# Nanobody mutations against an archaeal TrmB-domain protein

The target is a transcription regulator TrmB N-terminal domain-containing protein from Archaea.

Target sequence: MVSMEQVENDMARELMVSMDVIKVYMLLIRKGMLNAREIADELKIDISKVNDALSNLLRDGACIEINGRYEALNPRFAVTNMYRMLCLRMNREVKRNERIDGIASILEKVYDDARR

Starting nanobody, numbered sequentially along the chain: QVQLQESGGGLVQAGGSLRLSCTASGRTFSTLAMGWFRQAPGKDREFVAAIDWSGHAADNAGSVKGRFTISRDNAKNTVYLQMNSLKPEDTAVYYCAATSLFVAPRAEFYDYWGQGTQVTVSS

The predicted pose of the binder on its target:
């Protein structure tokens, strides 16, 4: 049985992003649209670190901003976009990656469950 | 500059199937992610399905619930939408869309759009 902590660690490793980026993204998929202060309060991390993580998520196409609030894209899209951006930064061809696909599928279930 | 041309629309009975095609020109097709959107009269444009550069697809589970399948044939510069178990509420103009940046279930992420093809589902 794979823990969500393990999935988050795998995601950070596979996408080469900080755990702050993963924690912010995971909060948004669980809680829906939040502003930076709400995220910082919930995660108990510095708002400057939240803003850095949000900047990374926006640049990689993992979330959107509407009037100072942030909404995660469905992991099916977000993980795909993040993986493509990693491949481009590493000058690698974007090919199917079963580990990334597996992570996206697990997180999509979390996302869907939170929206019921 | 990318030009998109849809085809395959028409009139079909409820419960039936239809396959839409969209051919892209003007850029290397493998650099594009593709999407299908639809717009019924008096409603906002709605996300239907998208497919990324590697062929990974997703649909709008809330409205199409796995009844529609998007696929791509890079050799033919074409994206398809296979629509099964059609219902009258699927009646809309269907638009092909393309992006070279991010694939998403939101129209503002797509830079290029086709003219649309009408799909009408009779009861």
């Amino acid at each position: 049985m794979v823990s969500m902590e393990q999935v988050e660690n795998d995601m950070a490793r596979e996408l080469m992003v900080s755990m702050d980026v993963i924690k912010v993204y995971m909060l948004l998929i669980r809680k829906g649209m939040l502003n930076a202060r709400e995220i910082a309060d919930e995660l108990k991390i510095d708002i400057s670190k939240v803003n850095d993580a949000l900047s990374n998520l926006l640049r990689d196409g993992a979330c959107i901003e509407i009037n100072g609030r942030y909404e995660a894209l469905n992991p099916r899209f977000a993980v795909t976009n993040m993986y493509r951006m990693l491949c481009l930064r590493m000058n690698r061809e974007v090919k199917r990656n079963e580990r990334i696909d597996g992570i996206a599928s697990i997180l999509e279930k979390v996302y869907d469950d939170a929206r019921r | 500059q990318v030009q998109l041309q849809e085809s395959g629309g028409g009139l079909v009975q409820a419960g039936g199937s239809l396959r839409l095609s969209c051919t892209a020109s003007g850029r290397t097709f493998s650099t594009l992610a593709m999407g299908w959107f639809r717009q019924a009269p008096g409603k906002d444009r709605e996300f239907v399905a998208a497919i990324d550069w590697s062929g990974h697809a997703a649909d709008n589970a809330g409205s199409v619930k796995g009844r529609f399948t998007i696929s791509r044939d890079n050799a033919k510069n074409t994206v398809y939408l296979q629509m099964n178990s059609l219902k009258p509420e699927d009646t809309a103009v269907y638009y092909c869309a393309a992006t070279s940046l991010f694939v998403a279930p939101r129209a503002e992420f797509y830079d290029y759009w086709g003219q649309g093809t009408q799909v009408t589902v009779s009861s």

All structures and binding effects here are predictions from modelled interfaces, not measurements.

## Step 1: W53Y, S100G, L101F, F102I

Only variants that improve binding make the cut: does this one?

Prediction: It doesn't; binding drops sharply.

In the starting design, binder W53 and the backbone of S100 engage target R84, which L101 only grazes. Binder F102 lies against target D60, G61, N81 and M85. The variant has no reliable pose, and no single mutation can be blamed.

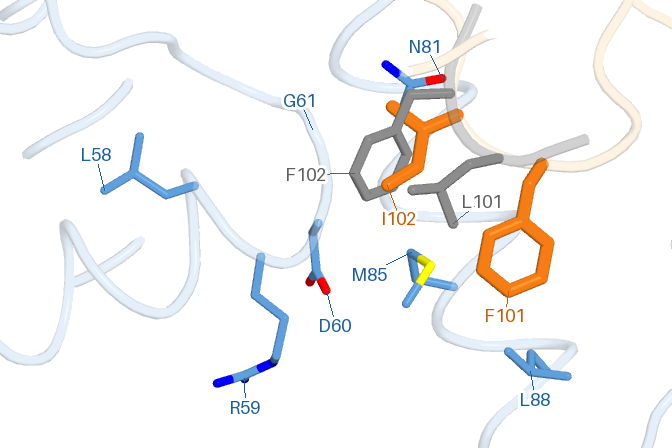
F102I and L101F near target D60, G61, N81 and M85, with old side chains gray, new ones orange and target residues blue. Here and below, any dashes link polar atoms that lie close in one sampled model; the discussion ignores those that don't recur across predictions.

## Step 2: W53Q

Is W53Q an upgrade over the starting design?

Prediction: No, it's a downgrade.

Glutamine at this CDR2 position still touches target R84, but the backbone hydrogen bond from binder S100 to R84 disappears. A flexible amide probably supports the flat end of the arginine less well than an aromatic ring does.

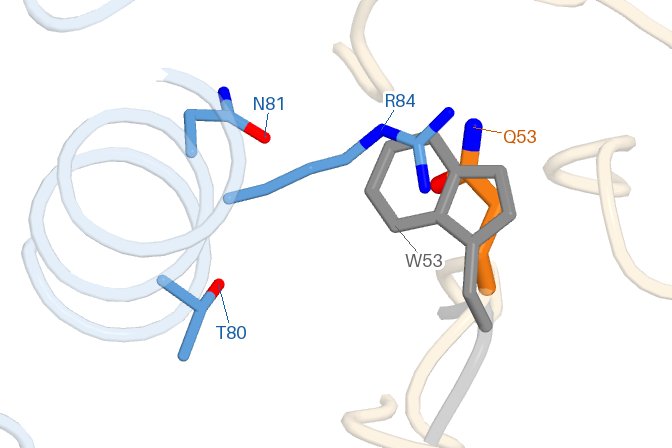
W53Q beside target T80, N81 and R84.

## Step 3: A50L

Does A50L help or hurt?

Prediction: It helps.

Binder A50, in CDR2, hardly reaches target F77, whereas leucine rests against the ring, plausibly burying more nonpolar surface. Binder F47 and V103 lose their contacts with F77, while the A57 backbone gains a hydrogen bond to target R76. This variant becomes the template, the design on which further mutations are made.

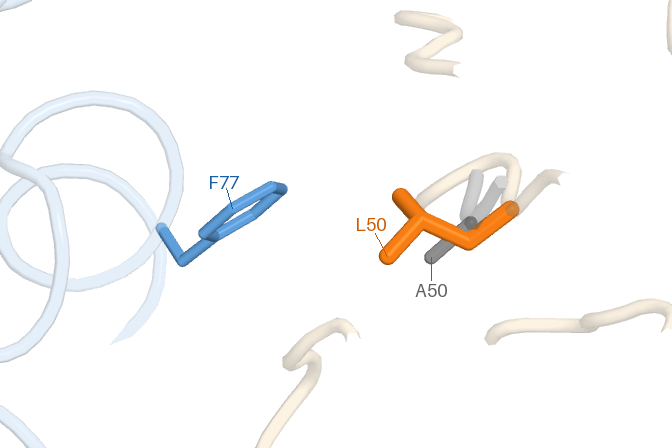
A50L beside target F77.

## Step 4: D52Y, S100D, V103L, P105Y

Does this set qualify as an improvement?

Prediction: It doesn't; binding falls steeply.

In the template, binder D52 brushes target T80, the backbones of S100 and V103 hydrogen-bond to target R84 and N81, and P105 sits against target F77. No dependable pose emerges afterward. Larger side chains may crowd this helix face, but their effects cannot be separated.

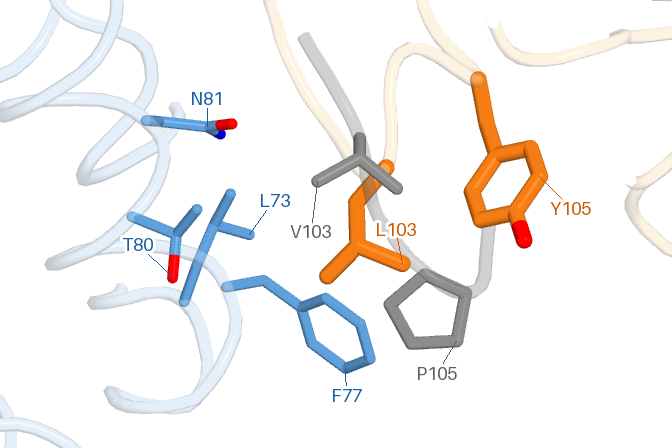
V103L and P105Y near target L73, F77, T80 and N81.

## Step 5: L50A, W53H

Is this pair an upgrade over the template?

Prediction: No, it's a large downgrade.

The pair shrinks both the binder leucine that meets target F77 and the tryptophan that meets target R84. Giving up surface at both places may be too costly here, though without a trustworthy pose that remains a guess.

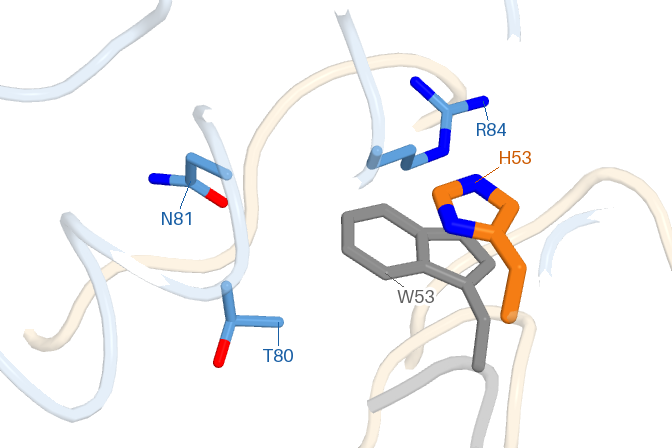
W53H beside target T80, N81 and R84.

## Step 6: W53H, A57S

Do W53H and A57S help or hurt?

Prediction: They hurt.

Binder H53 stays against target R84, but S57 makes no stable contact where the A57 backbone bonded to target R76. The binder's S100 backbone also releases R84. A new salt bridge between binder R106 and target E71 apparently does not compensate, and the template keeps W53 and A57.

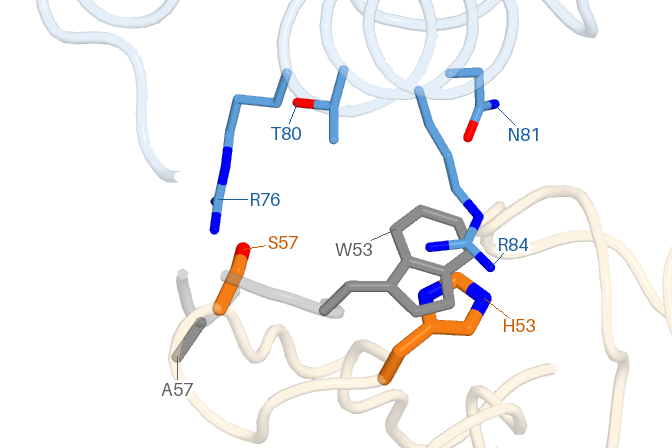
W53H and A57S near target R76, T80, N81 and R84.

## Step 7: L50A, H56W

Does this pair earn a place by improving binding?

Prediction: It does; binding goes up.

Binder H56, in CDR2, only skims target R76 and R96. Tryptophan spreads across both and reaches target D101 and A104; its broad ring suits arginine side chains. Binder D52 gains a salt bridge with R96, and the restored A50 touches target F77.

The wider coverage makes W56 the likelier contributor, although it is not tested alone. Both mutations enter the template.

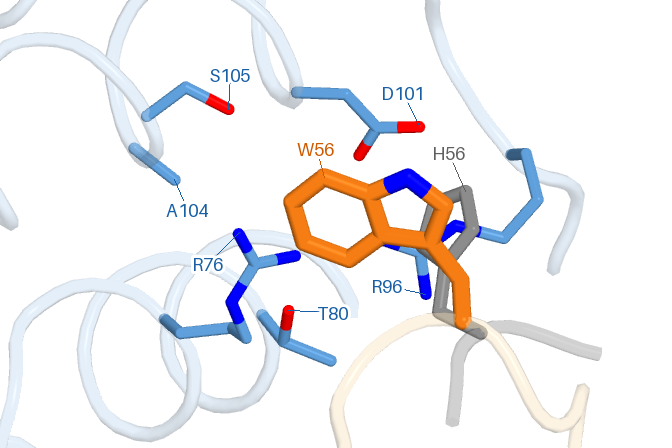
H56W among target R76, T80, R96, D101 and A104.

## Step 8: W53H, A57S, T99A, S100E

Is this set an upgrade over the template?

Prediction: Yes, it's an upgrade.

Binder W53 lies against target T80, R84 and V94; histidine keeps only R84 but adds a hydrogen bond to it. Binder A57 touches target R76 and T80, while serine hydrogen-bonds to T80. In CDR3, position 99 has no lasting contact either way, and E100, like S100, merely brushes R84. The salt bridge from binder D52 to target R96 is lost.

The new hydrogen bonds may explain the gain. However, W53H and A57S fare worse in step 6, so the background or the accompanying mutations seem to matter. All four carry forward.

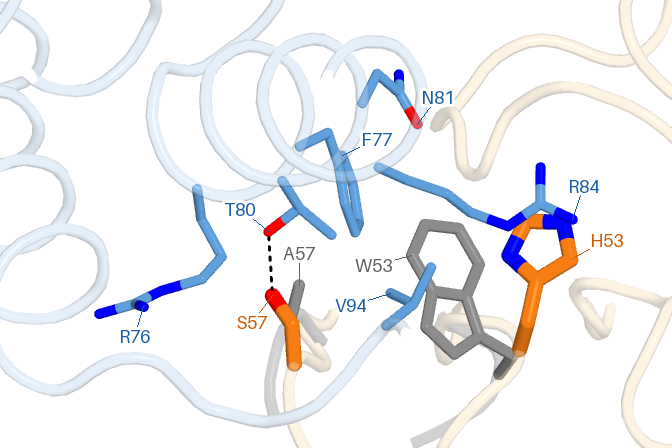
W53H and A57S near target R76, F77, T80 and R84.

## Step 9: A50I, A58M

Do A50I and A58M help or hurt?

Prediction: They hurt, by a wide margin.

Binder I50 touches target F77 as alanine does, and M58 remains as marginal to target R76 and F77 as A58. Framework residue F47 loses F77, and binder W56 shifts from target D101 toward V94 and K95. The added bulk may displace the binder, though step 3 shows that a larger residue at 50 can fit in another background.

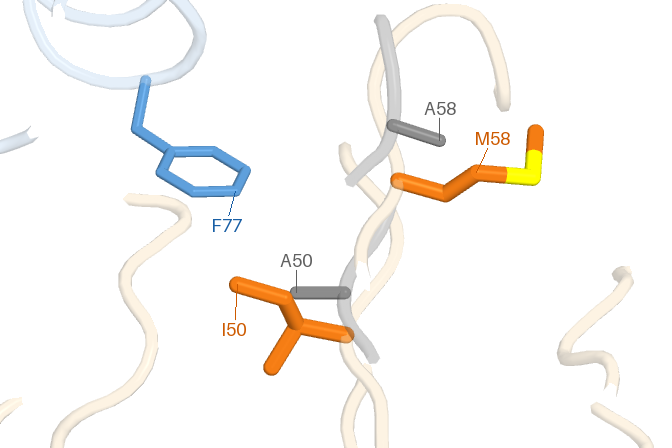
A50I and A58M beside target F77.

## Step 10: S57K, F109R

Does this pair pass the test of improving binding?

Prediction: It doesn't; binding declines sharply.

Binder K57 gives up serine's hydrogen bond to target T80. It forms a salt bridge with target D101 but also approaches the positive target R96, and binder W56 loses D101. In CDR3, R109 retains target I64 but loses the contact F109 has with target L73. Both charges may be poorly placed, one beside a like charge and one on a nonpolar patch.

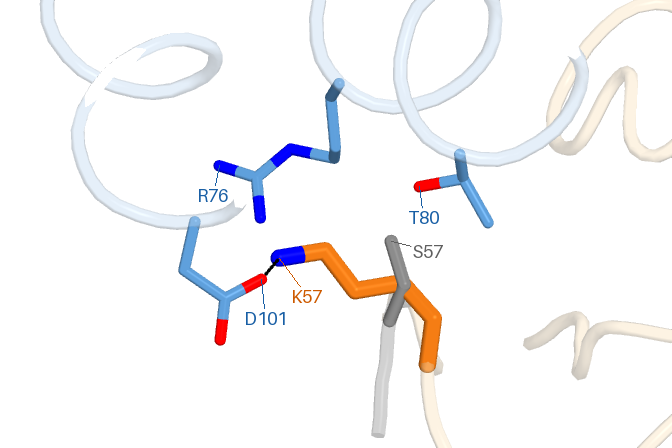
S57K near target R76, T80 and D101.

## Step 11: S57L

Is S57L an upgrade over the template?

Prediction: No, it's a sideways move.

Leucine exchanges the binder's hydrogen bond to target T80 for contact across target R76, F77 and T80, while binder D52 loses T80. The extra packing seems roughly to balance the losses. The template keeps S57.

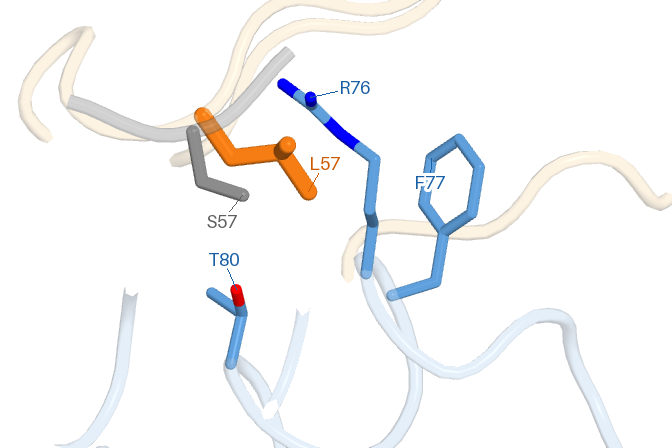
S57L against target R76, F77 and T80.

## Step 12: H53R, W56H

Do H53R and W56H help or hurt?

Prediction: They hurt considerably.

Binder R53 replaces a hydrogen bond to target R84 with a close approach of positive charges. Binder H56 retains only target R96, where tryptophan also covers target Y83 and D101. Repulsion and lost surface are both plausible causes.

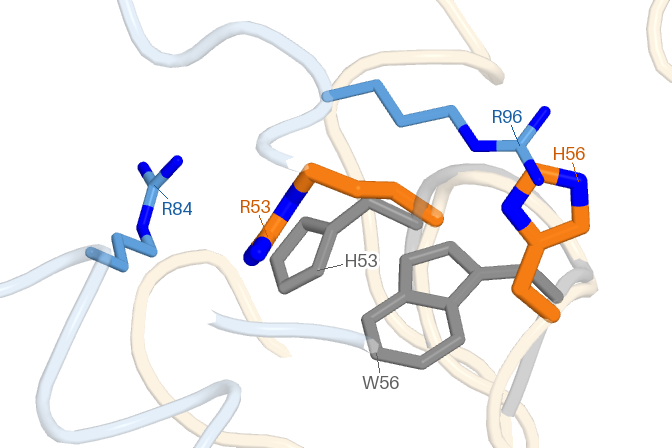
W56H and H53R near target R84 and R96, with the old binder laid onto the new pose.

## Step 13: D59E, F102I

Does this pair make the cut for better binding?

Prediction: It doesn't; binding goes down a long way.

Binder E59, like D59, touches target F77 and sits near the negative target E108. In CDR3, I102 keeps target G61 and N81 but loses the contacts F102 has with target D60 and M85. Binder W56 also loses target D101. The missing phenyl ring is a reasonable suspect, but its effect is not isolated.

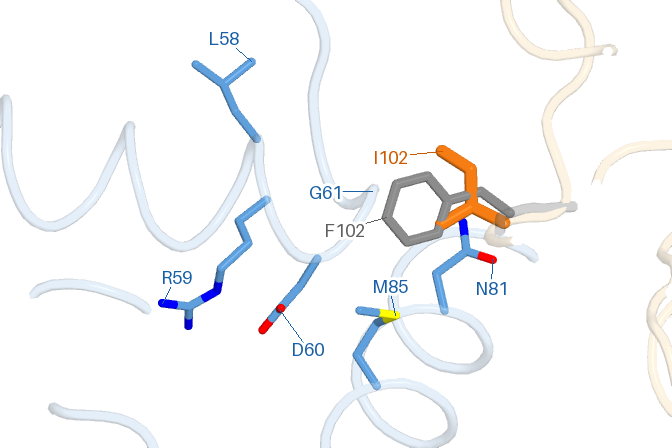
F102I near target D60, G61, N81 and M85.

## Step 14: H53R, A99D

Is this pair an upgrade over the template?

Prediction: No, it's a major downgrade.

Binder R53 again trades histidine's hydrogen bond for a like charge beside target R84, and binder W56 slips from target D101 toward K95. Neither A99 nor D99 holds a target contact. Together with step 12, this suggests repulsion at 53, although D99 could also disturb CDR3.

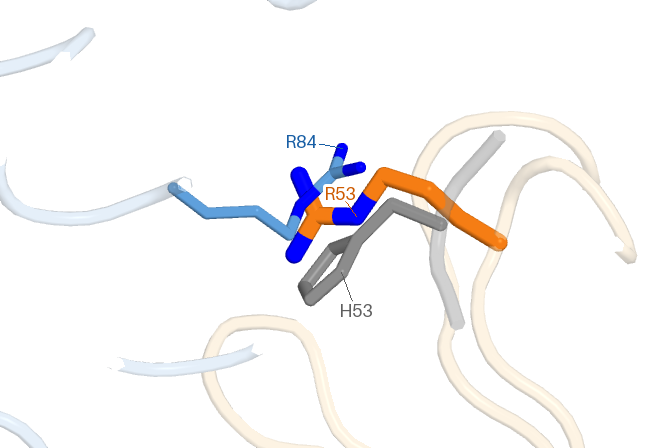
H53R beside target R84.

## Step 15: W56R, A58L, A99D, E100S

Does this set help or hurt?

Prediction: It hurts badly.

Binder W56 covers target Y83, R96 and D101, while A58, A99 and E100 make little or no contact. The variant yields no credible pose. Replacing the ring with a positive charge near R96 could be responsible, but so could the other mutations.

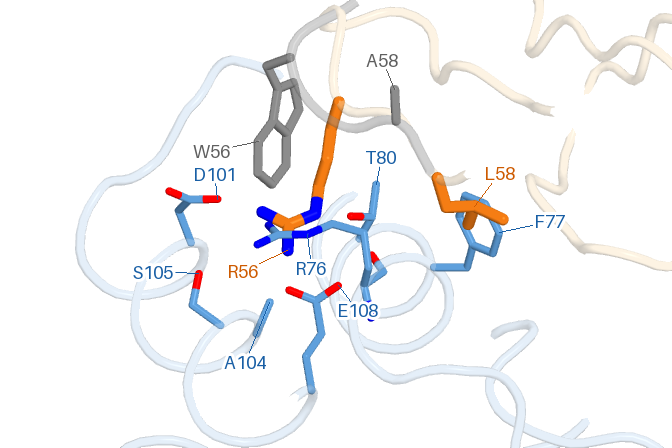
W56R and A58L near target R76, F77, T80 and D101, with the variant laid onto the earlier design's pose.

## Step 16: D52T, D59S

Does this pair qualify as a gain in binding?

Prediction: It doesn't; binding drops markedly.

Binder T52 touches target T80 just as D52 does. S59 removes the like charge near target E108, but also loses the contact D59 has with target F77. Binder S57 lets go of T80, hydrogen bond included. These losses may outweigh any relief from repulsion.

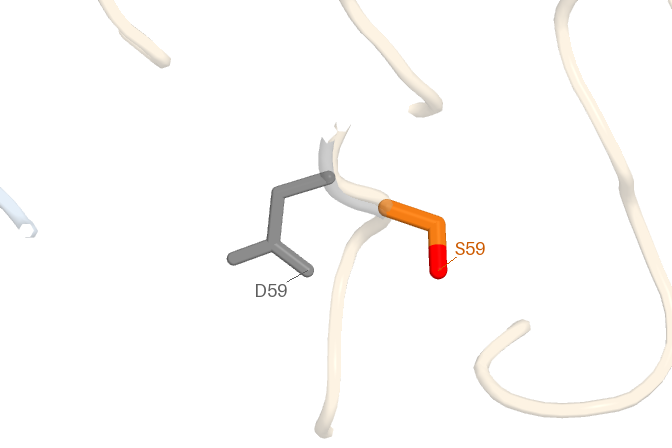
D59S, with the old binder laid onto the new pose and no target residue close enough to draw.

## The resulting design

The best design is the template from step 8, carrying W53H, H56W, A57S, T99A and S100E. It is predicted to bind far better than the starting nanobody, with a confidently modelled interface.

Final sequence: QVQLQESGGGLVQAGGSLRLSCTASGRTFSTLAMGWFRQAPGKDREFVAAIDHSGWSADNAGSVKGRFTISRDNAKNTVYLQMNSLKPEDTAVYYCAAAELFVAPRAEFYDYWGQGTQVTVSS

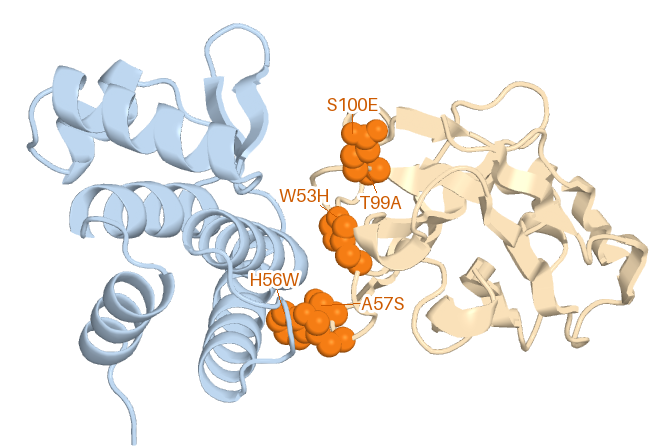
The whole final complex, with the target pale blue, the binder pale orange and side chains that differ from the start as orange spheres.

## What this target wants from a binder

The predictions favor a binder that covers the target helix bearing F77, T80, N81 and R84. Binder F47, A50, D59, V103 and P105 surround F77, mostly with nonpolar surface, while the backbones of L101 and V103 hydrogen-bond to R84 and N81.

In CDR2, they favor tryptophan at 56, spanning target Y83, R96 and D101, and a ring at 53 against R84, with histidine offering a hydrogen bond in the final background. Position 57 accepts either serine bonding to target T80 or leucine packing there. In CDR3, they favor retaining the aromatic F102 by target D60 and M85, and F109 by target I64 and L73.

The predictions argue against positive charges at binder 53, 56 and 57, near the target's arginines, and against adding bulk at 50 and 58 together or replacing both D52 and D59. These warnings come from combined mutations, so each position's share remains uncertain.